Engineer: The target is a probable nitronate monooxygenase from Bacillota, possibly just one domain of it.

Target: MKKGKGIWVHRELTPTPEAARLAESEGADILIATGYDEGGWIPQNQIGTFSIVPTIVDAVQIPVMATGGINDIRGVRAAFALGAEGVYVGTRFILSDECPASDACKQDIIQSKGTDLVFVSGTQRSTPHTFAKELARLYDAGMSTAELDEKINQIDGLRPGMLEGRLDEGIVSVNTAIDLIKDVKSCEGIVKELMADFID

Starting binder: MEEARTIAELVRIAIREAERSPDGAARLHRRDGRSLLATVKVERDRDGEPISYEIGLPLDVPEDIMAAVRAENARRRR

Folding the sequences together gives this model.
Amino acid sequence: MKKGKGIWVHRELTPTPEAARLAESEGADILIATGYDEGGWIPQNQIGTFSIVPTIVDAVQIPVMATGGINDIRGVRAAFALGAEGVYVGTRFILSDECPASDACKQDIIQSKGTDLVFVSGTQRSTPHTFAKELARLYDAGMSTAELDEKINQIDGLRPGMLEGRLDEGIVSVNTAIDLIKDVKSCEGIVKELMADFID
Amino acid sequence: MEEARTIAELVRIAIREAERSPDGAARLHRRDGRSLLATVKVERDRDGEPISYEIGLPLDVPEDIMAAVRAENARRRR
């Protein structure tokens, strides 16, 4: 462990044992193993969290944090059972009081099902509103990820759907386990829920 | 971490620190400086405005539990 100042937490967008070993050899202190269930940018190797986490744990000697579809205590418990020494959580914290995402975005996530998510490109999912469904049709018809991501960039990325709550004009990027998120609460409340086995 | 500071206060401090950081990141350590307590990463739009937070949580995991996880990992890594 590096003294006193900098802990290098390394995250590969598409984790492999080879990339994990390389990062370790270069001095990484902690790795984040990202599974295909992840919100935001989806790993290209399409390996689920349940599979990639123990694979990366076995490949290195340094601690591994699990990410991808972890929204409640069951996911946290599963991550530790797979050998992770921590979790890295995005989507659940969109549903925090502190998150600047709009109330419309937060309610959309609570009301949505993971099984209804659509691919808006090869690297992104969204809840299925008007613009997202249009992108999904284009993707299914063979439009490239680069073109689809550019269409999303042209409407200012995540701002219309997530920050401004214009659900039909944007996308809402979330992990596949959104069924598990039932409410909005403080970040403290979320941390207490997720880590209840370990903290008071 | 001081007992007078709540988890909410610590998380809010880390969020503010990450929002001010060029890389959008902050780390919380125990007072001894040796144990990572939490990490925060701010997701931003193309104009640099915060959208959401990603939070890494090893917070206050008891050492005997962590040692057991590490022992099992060591057995598997042979």

What does the site look like?

Analyst: It includes a target strand, G86 to V89, hydrophobic helical residues such as F93, V191 and F198, and charged ones such as D156 and R159. All structures and binding outcomes here are model predictions, not measurements.

Engineer: The first mutant has I55L and L59Y in binder strand 4, plus D60R just beyond. I55 pairs backbones with target V89 and packs against F93; L59 and D60 only graze the target.

Analyst: It ranks far lower, with no reliable pose to show which substitution is responsible. The starting binder remains the template.

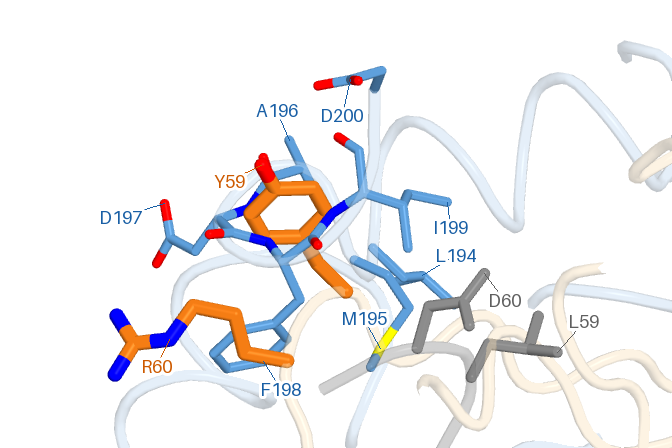
L59Y and D60R overlaid on the earlier pose near target M195, F198 and I199, with old side chains gray, new ones orange and target residues blue. Each close-up shows one of several predicted models, with close polar atoms joined by dashes; the text follows the consensus of the predictions, so the two can differ.

Engineer: What about I7F in helix 1, R46S in a loop and R70D in helix 2? I7 touches target E188, while the arginines form salt bridges with target D156 and E85.

Analyst: A predicted loss, again without a dependable pose. Removing both charge pairs may contribute.

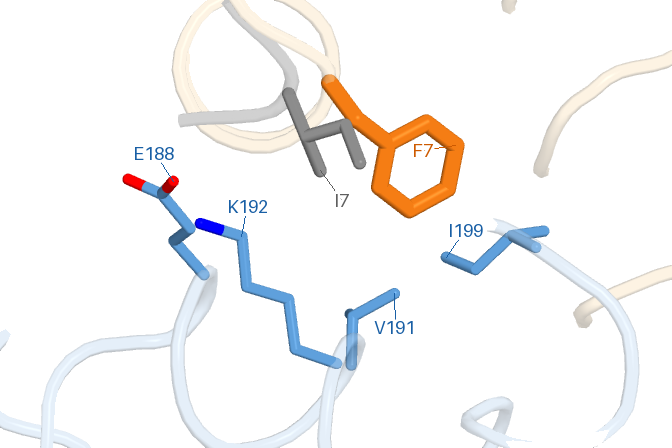
I7F beside target E188, V191, K192 and I199.

Engineer: Next come K41F in strand 3, with I55M and P58L in strand 4. K41 skims target Y88, I55 rests on F93, and P58 brushes M65, E85 and M195.

Analyst: A large predicted gain makes this the template. The pose shifts: F41 packs against target R11, L58 against I30, P63, M65 and E85, and M55 keeps isoleucine's contacts. Leucine probably fills that largely hydrophobic patch better than proline, though the credit is shared.

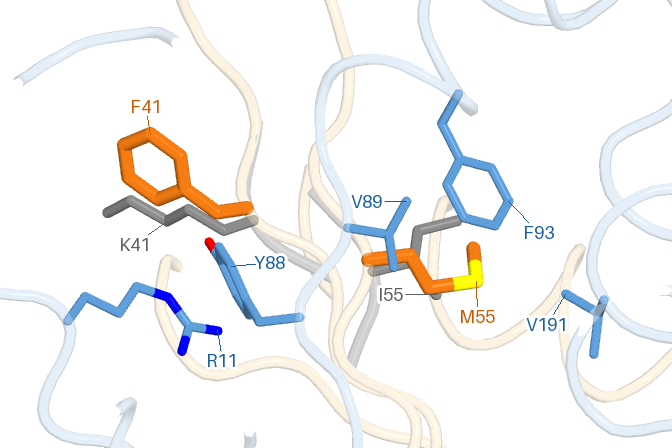
I55M and K41F with target R11, Y88, V89 and F93.

Engineer: And M1S, D45Y and R77M, all in loops? D45 forms a salt bridge with target R159, M1 grazes target I7, and R77 now has no lasting partner.

Analyst: They are predicted to destabilize the complex severely. Y45 reaches target L158, R159 and L163, while S1 and M77 hold nothing. Extra packing may not repay the lost charge pair and binder R46's lost backbone hydrogen bonds.

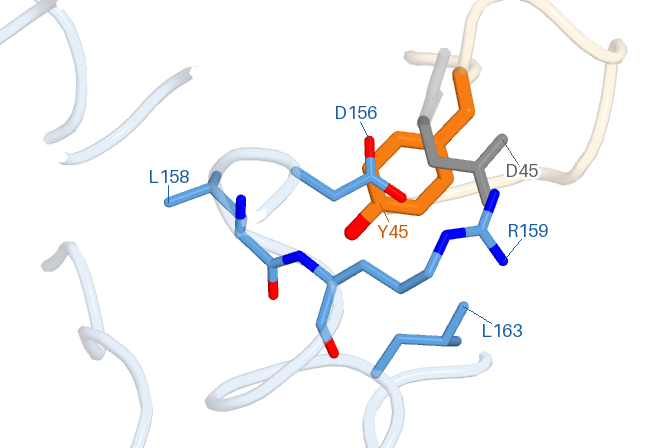
D45Y among target D156, L158, R159 and L163.

Engineer: How about I15V in helix 1, P22L in a loop and I51W in strand 4? The first two skim target C187 and R11; I51 pairs with A101 and touches L158, R159 and L163.

Analyst: The ranking holds level, so the template stays. V15 and L22 lose touch. W51 covers target L158, M162 and L163, perhaps offsetting its lost backbone bond.

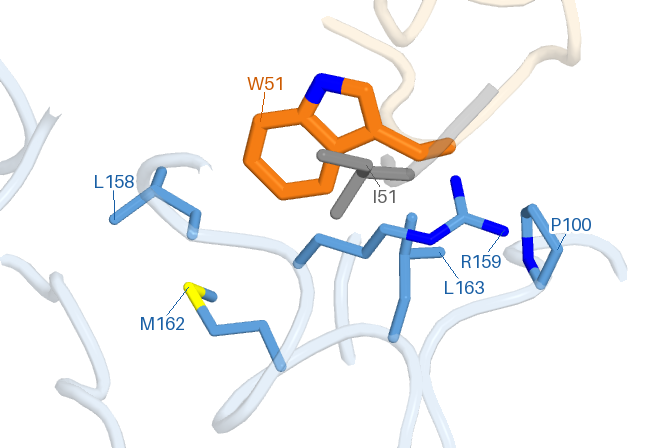
I51W against target L158, M162 and L163.

Engineer: Consider V11M and I15Q in helix 1, with R30K in strand 2. V11 sits on target C187 and V191, I15 grazes C187, and R30 hydrogen-bonds to the F198 backbone.

Analyst: This ranks lower. M11 and K30 keep their partners and Q15 stays peripheral, so the substituted residues' contacts leave the loss unexplained.

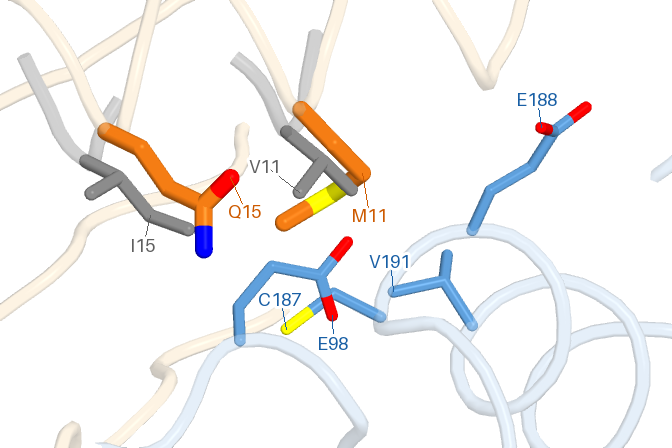
V11M and I15Q near target E98, C187 and V191.

Engineer: What if V11F replaces that valine on target C187 and V191, alongside A71S and R77Y at loop positions away from the interface?

Analyst: That is predicted to diminish binding. F11 adds target F93, while S71 and Y77 stay unengaged. The ring may be too bulky for this spot.

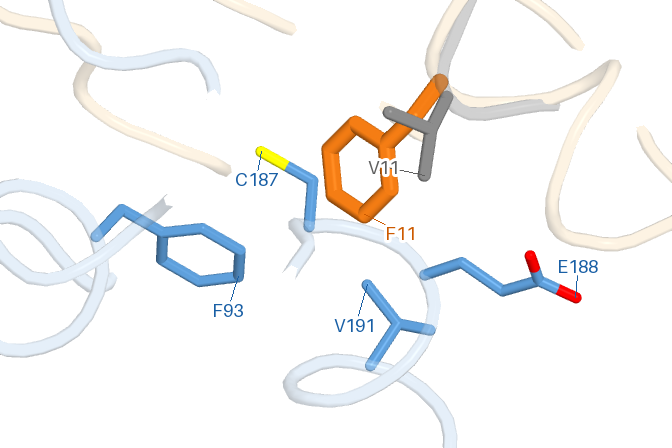
V11F beside target F93, C187 and V191.

Engineer: Now V11Y, D45R and L59H. V11 and D45 have the partners described, and L59 now packs against target F80 and F198, pairing backbones with E85.

Analyst: The predicted loss is large. Y11 trades target V191 for E98, R45 disengages, and H59 keeps its contacts. Target R159 plausibly repels the arginine, and histidine may be too polar for two phenylalanines.

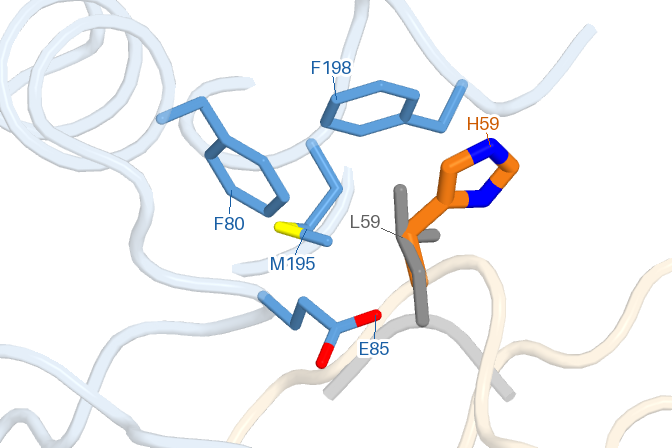
L59H with target F80, E85, M195 and F198.

Engineer: Suppose D45R joins I7F and, in strand 3, T39N. D45 pairs with target R159, I7 lies against E188, V191, K192 and I199, and T39 hydrogen-bonds to R11.

Analyst: It ranks far lower and finds no trustworthy pose. Charge reversal at 45 and crowding at 7 are both possible causes.

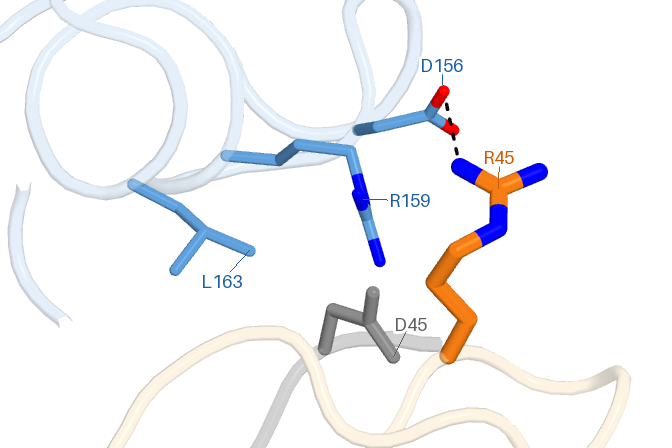
D45R near target D156, R159 and L163.

Engineer: Then V11P, the loop substitution D23E, and T39V? V11 touches target C187 and V191, D23 brushes target I7, and T39 bonds to R11.

Analyst: Predicted binding is essentially unchanged, and the template stands. P11 keeps both partners, suggesting a compact side chain suffices. E23 skims target K2, and V39 exchanges its hydrogen bond for packing on V9.

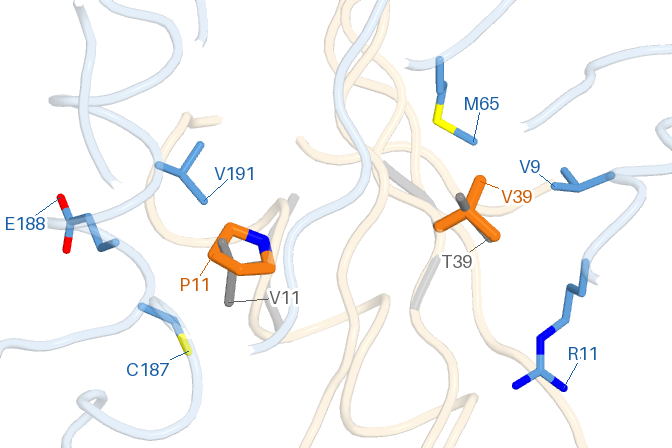
V11P and T39V with target V9, R11, C187 and V191.

Engineer: Take I15N, E43L and A71N. I15 grazes target C187, E43 in strand 3 leans on L158, and A71 has no partner.

Analyst: They rank about even and are not kept. N15 and L43 make only glancing contact and N71 none, so these positions probably contribute little.

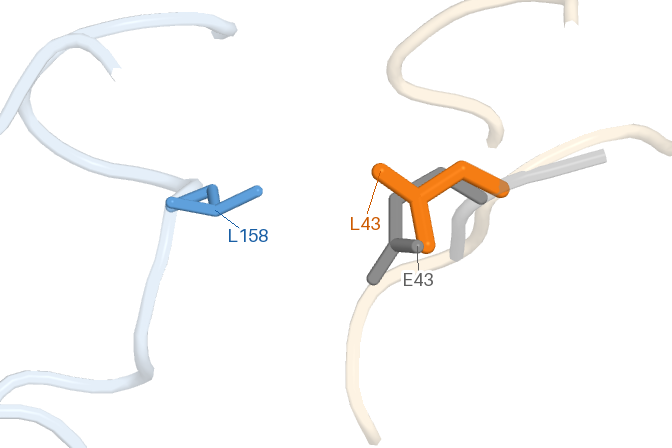
E43L next to target L158.

Engineer: What of T39V, the loop substitution P50H, and L58F? T39 bonds to target R11, P50 skims P100 and L163, and L58 covers I30, P63, M65 and E85.

Analyst: A steep predicted loss follows. V39 disengages, H50 packs against target P100, and F58 adds G86. Since T39V was tolerated earlier, suspicion falls on the two larger rings, especially as binder D45 and R46 lose contacts.

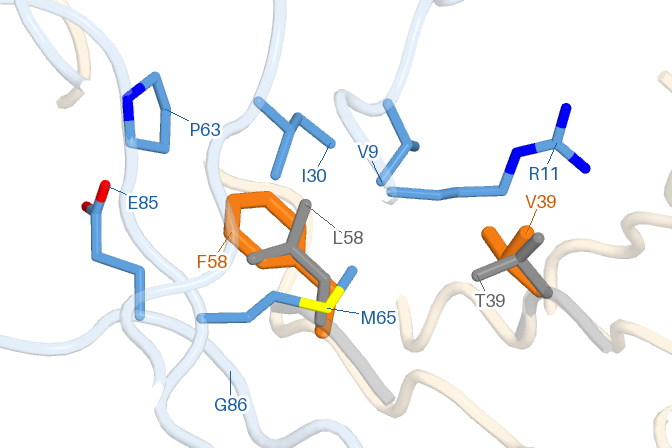
L58F and T39V near target R11, I30, M65 and E85.

Engineer: Next are R31D in a loop, with G56N and L59M in strand 4. R31 brushes target D200, G56 skims M65, V87 and Y88, and L59 rests on F80 and F198.

Analyst: These are predicted to destabilize the complex greatly. D31 loses touch, N56 presses on target M65 and Y88, and M59 trades F80 for M195. A side chain at 56 may crowd the paired strands, as binder L58 also sheds contacts.

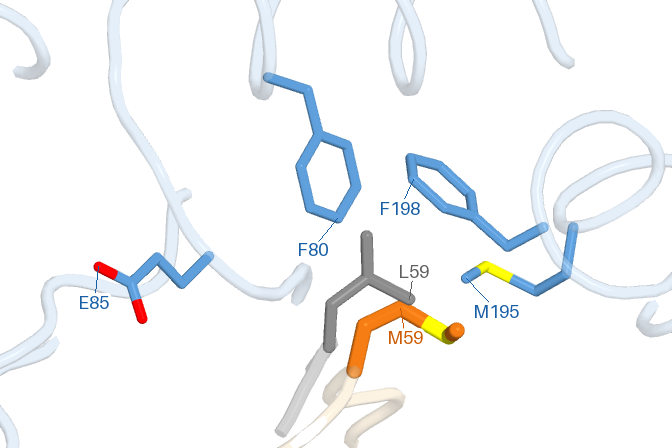
L59M among target F80, E85, M195 and F198.

Engineer: How about M55I, with V69H and R70N in helix 2? M55 holds target V89 and F93, while V69 and R70 have no steady partners.

Analyst: The set is predicted to boost binding and becomes the template. I55 keeps the same contacts, H69 meets target I7, and N70 grazes K5. Isoleucine's preference for strands or the added packing could explain it.

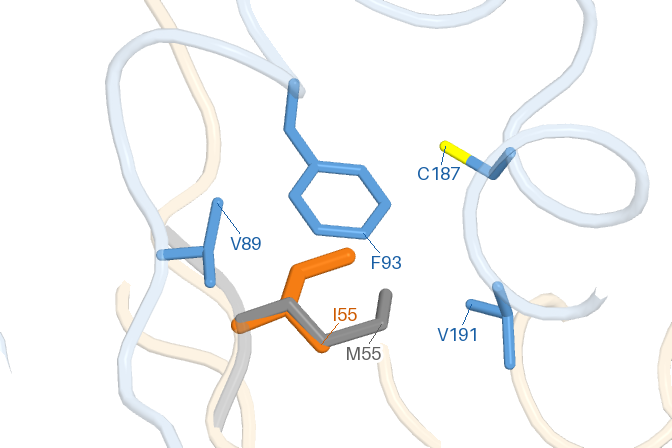
M55I against target V89 and F93.

Engineer: And P22F, L36K and I55L? P22 skims target R11, L36 in strand 3 packs against F198, and I55 holds V89 and F93.

Analyst: That ranks far lower. L55 preserves its contacts, but F22 and K36 engage nothing, and binder R30 stops packing on target F198. Lysine probably suits that aromatic surface poorly, though I55L has now appeared in two large losses.

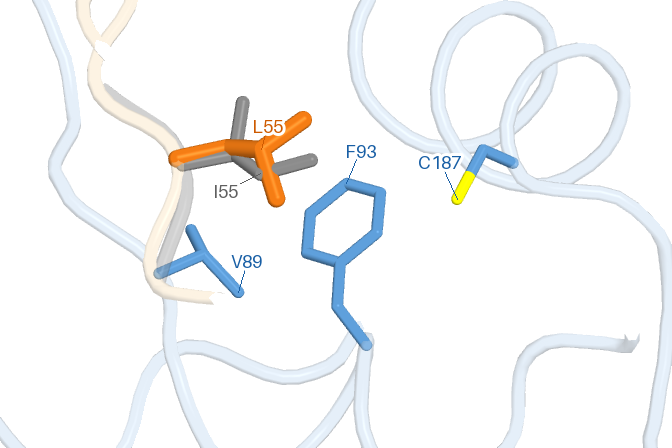
I55L beside target V89, F93 and C187.

Engineer: What about E54R in strand 4, N70R, and the loop substitution E72F? E54 hydrogen-bonds to target Y88 and touches G90, while N70 and E72 lie by K5.

Analyst: There is no clear predicted change, so the template stays. R54 swaps its hydrogen bond for a salt bridge with target E38, R70 disengages, and F72 brushes target I7. Binder F41 also leaves R11, so the effects may cancel.

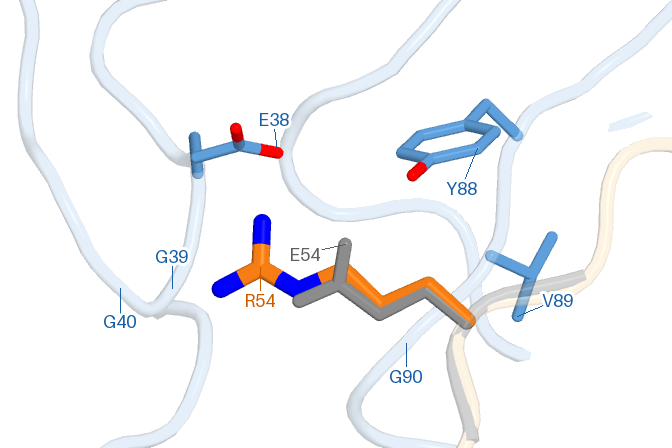
E54R with target E38, Y88 and G90.

Engineer: Which design ranks highest overall?

Analyst: The one carrying K41F, P58L, V69H and R70N, with isoleucine restored at 55. It ranks far higher than the start and has a confidently predicted interface.

Final binder: MEEARTIAELVRIAIREAERSPDGAARLHRRDGRSLLATVFVERDRDGEPISYEIGLLLDVPEDIMAAHNAENARRRR

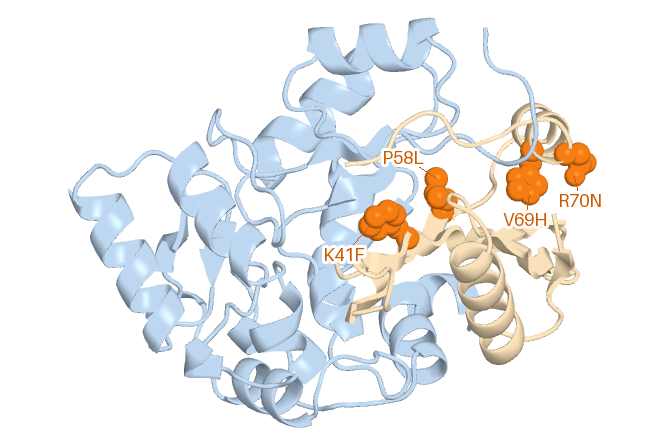
The final complex, with the target pale blue, the binder pale orange and side chains differing from the start as orange spheres.

Engineer: So what does this target want?

Analyst: The predictions favor a binder strand whose I55, L57 and L59 pair backbones with target V89, V87 and E85, laying aliphatic side chains on F93, V191, M195, F80 and F198. Around it, they favor leucine at binder 58 and 36, phenylalanine at 41, isoleucine at 7, a compact residue at 11, and D45 and R46 opposite target R159 and D156.

They disfavor bulk at binder 7, 11 and 58, a side chain at 56, lysine at 36, and replacing D45 or L59, even where contacts increase. Every substitution came in a group, so these preferences remain inferences.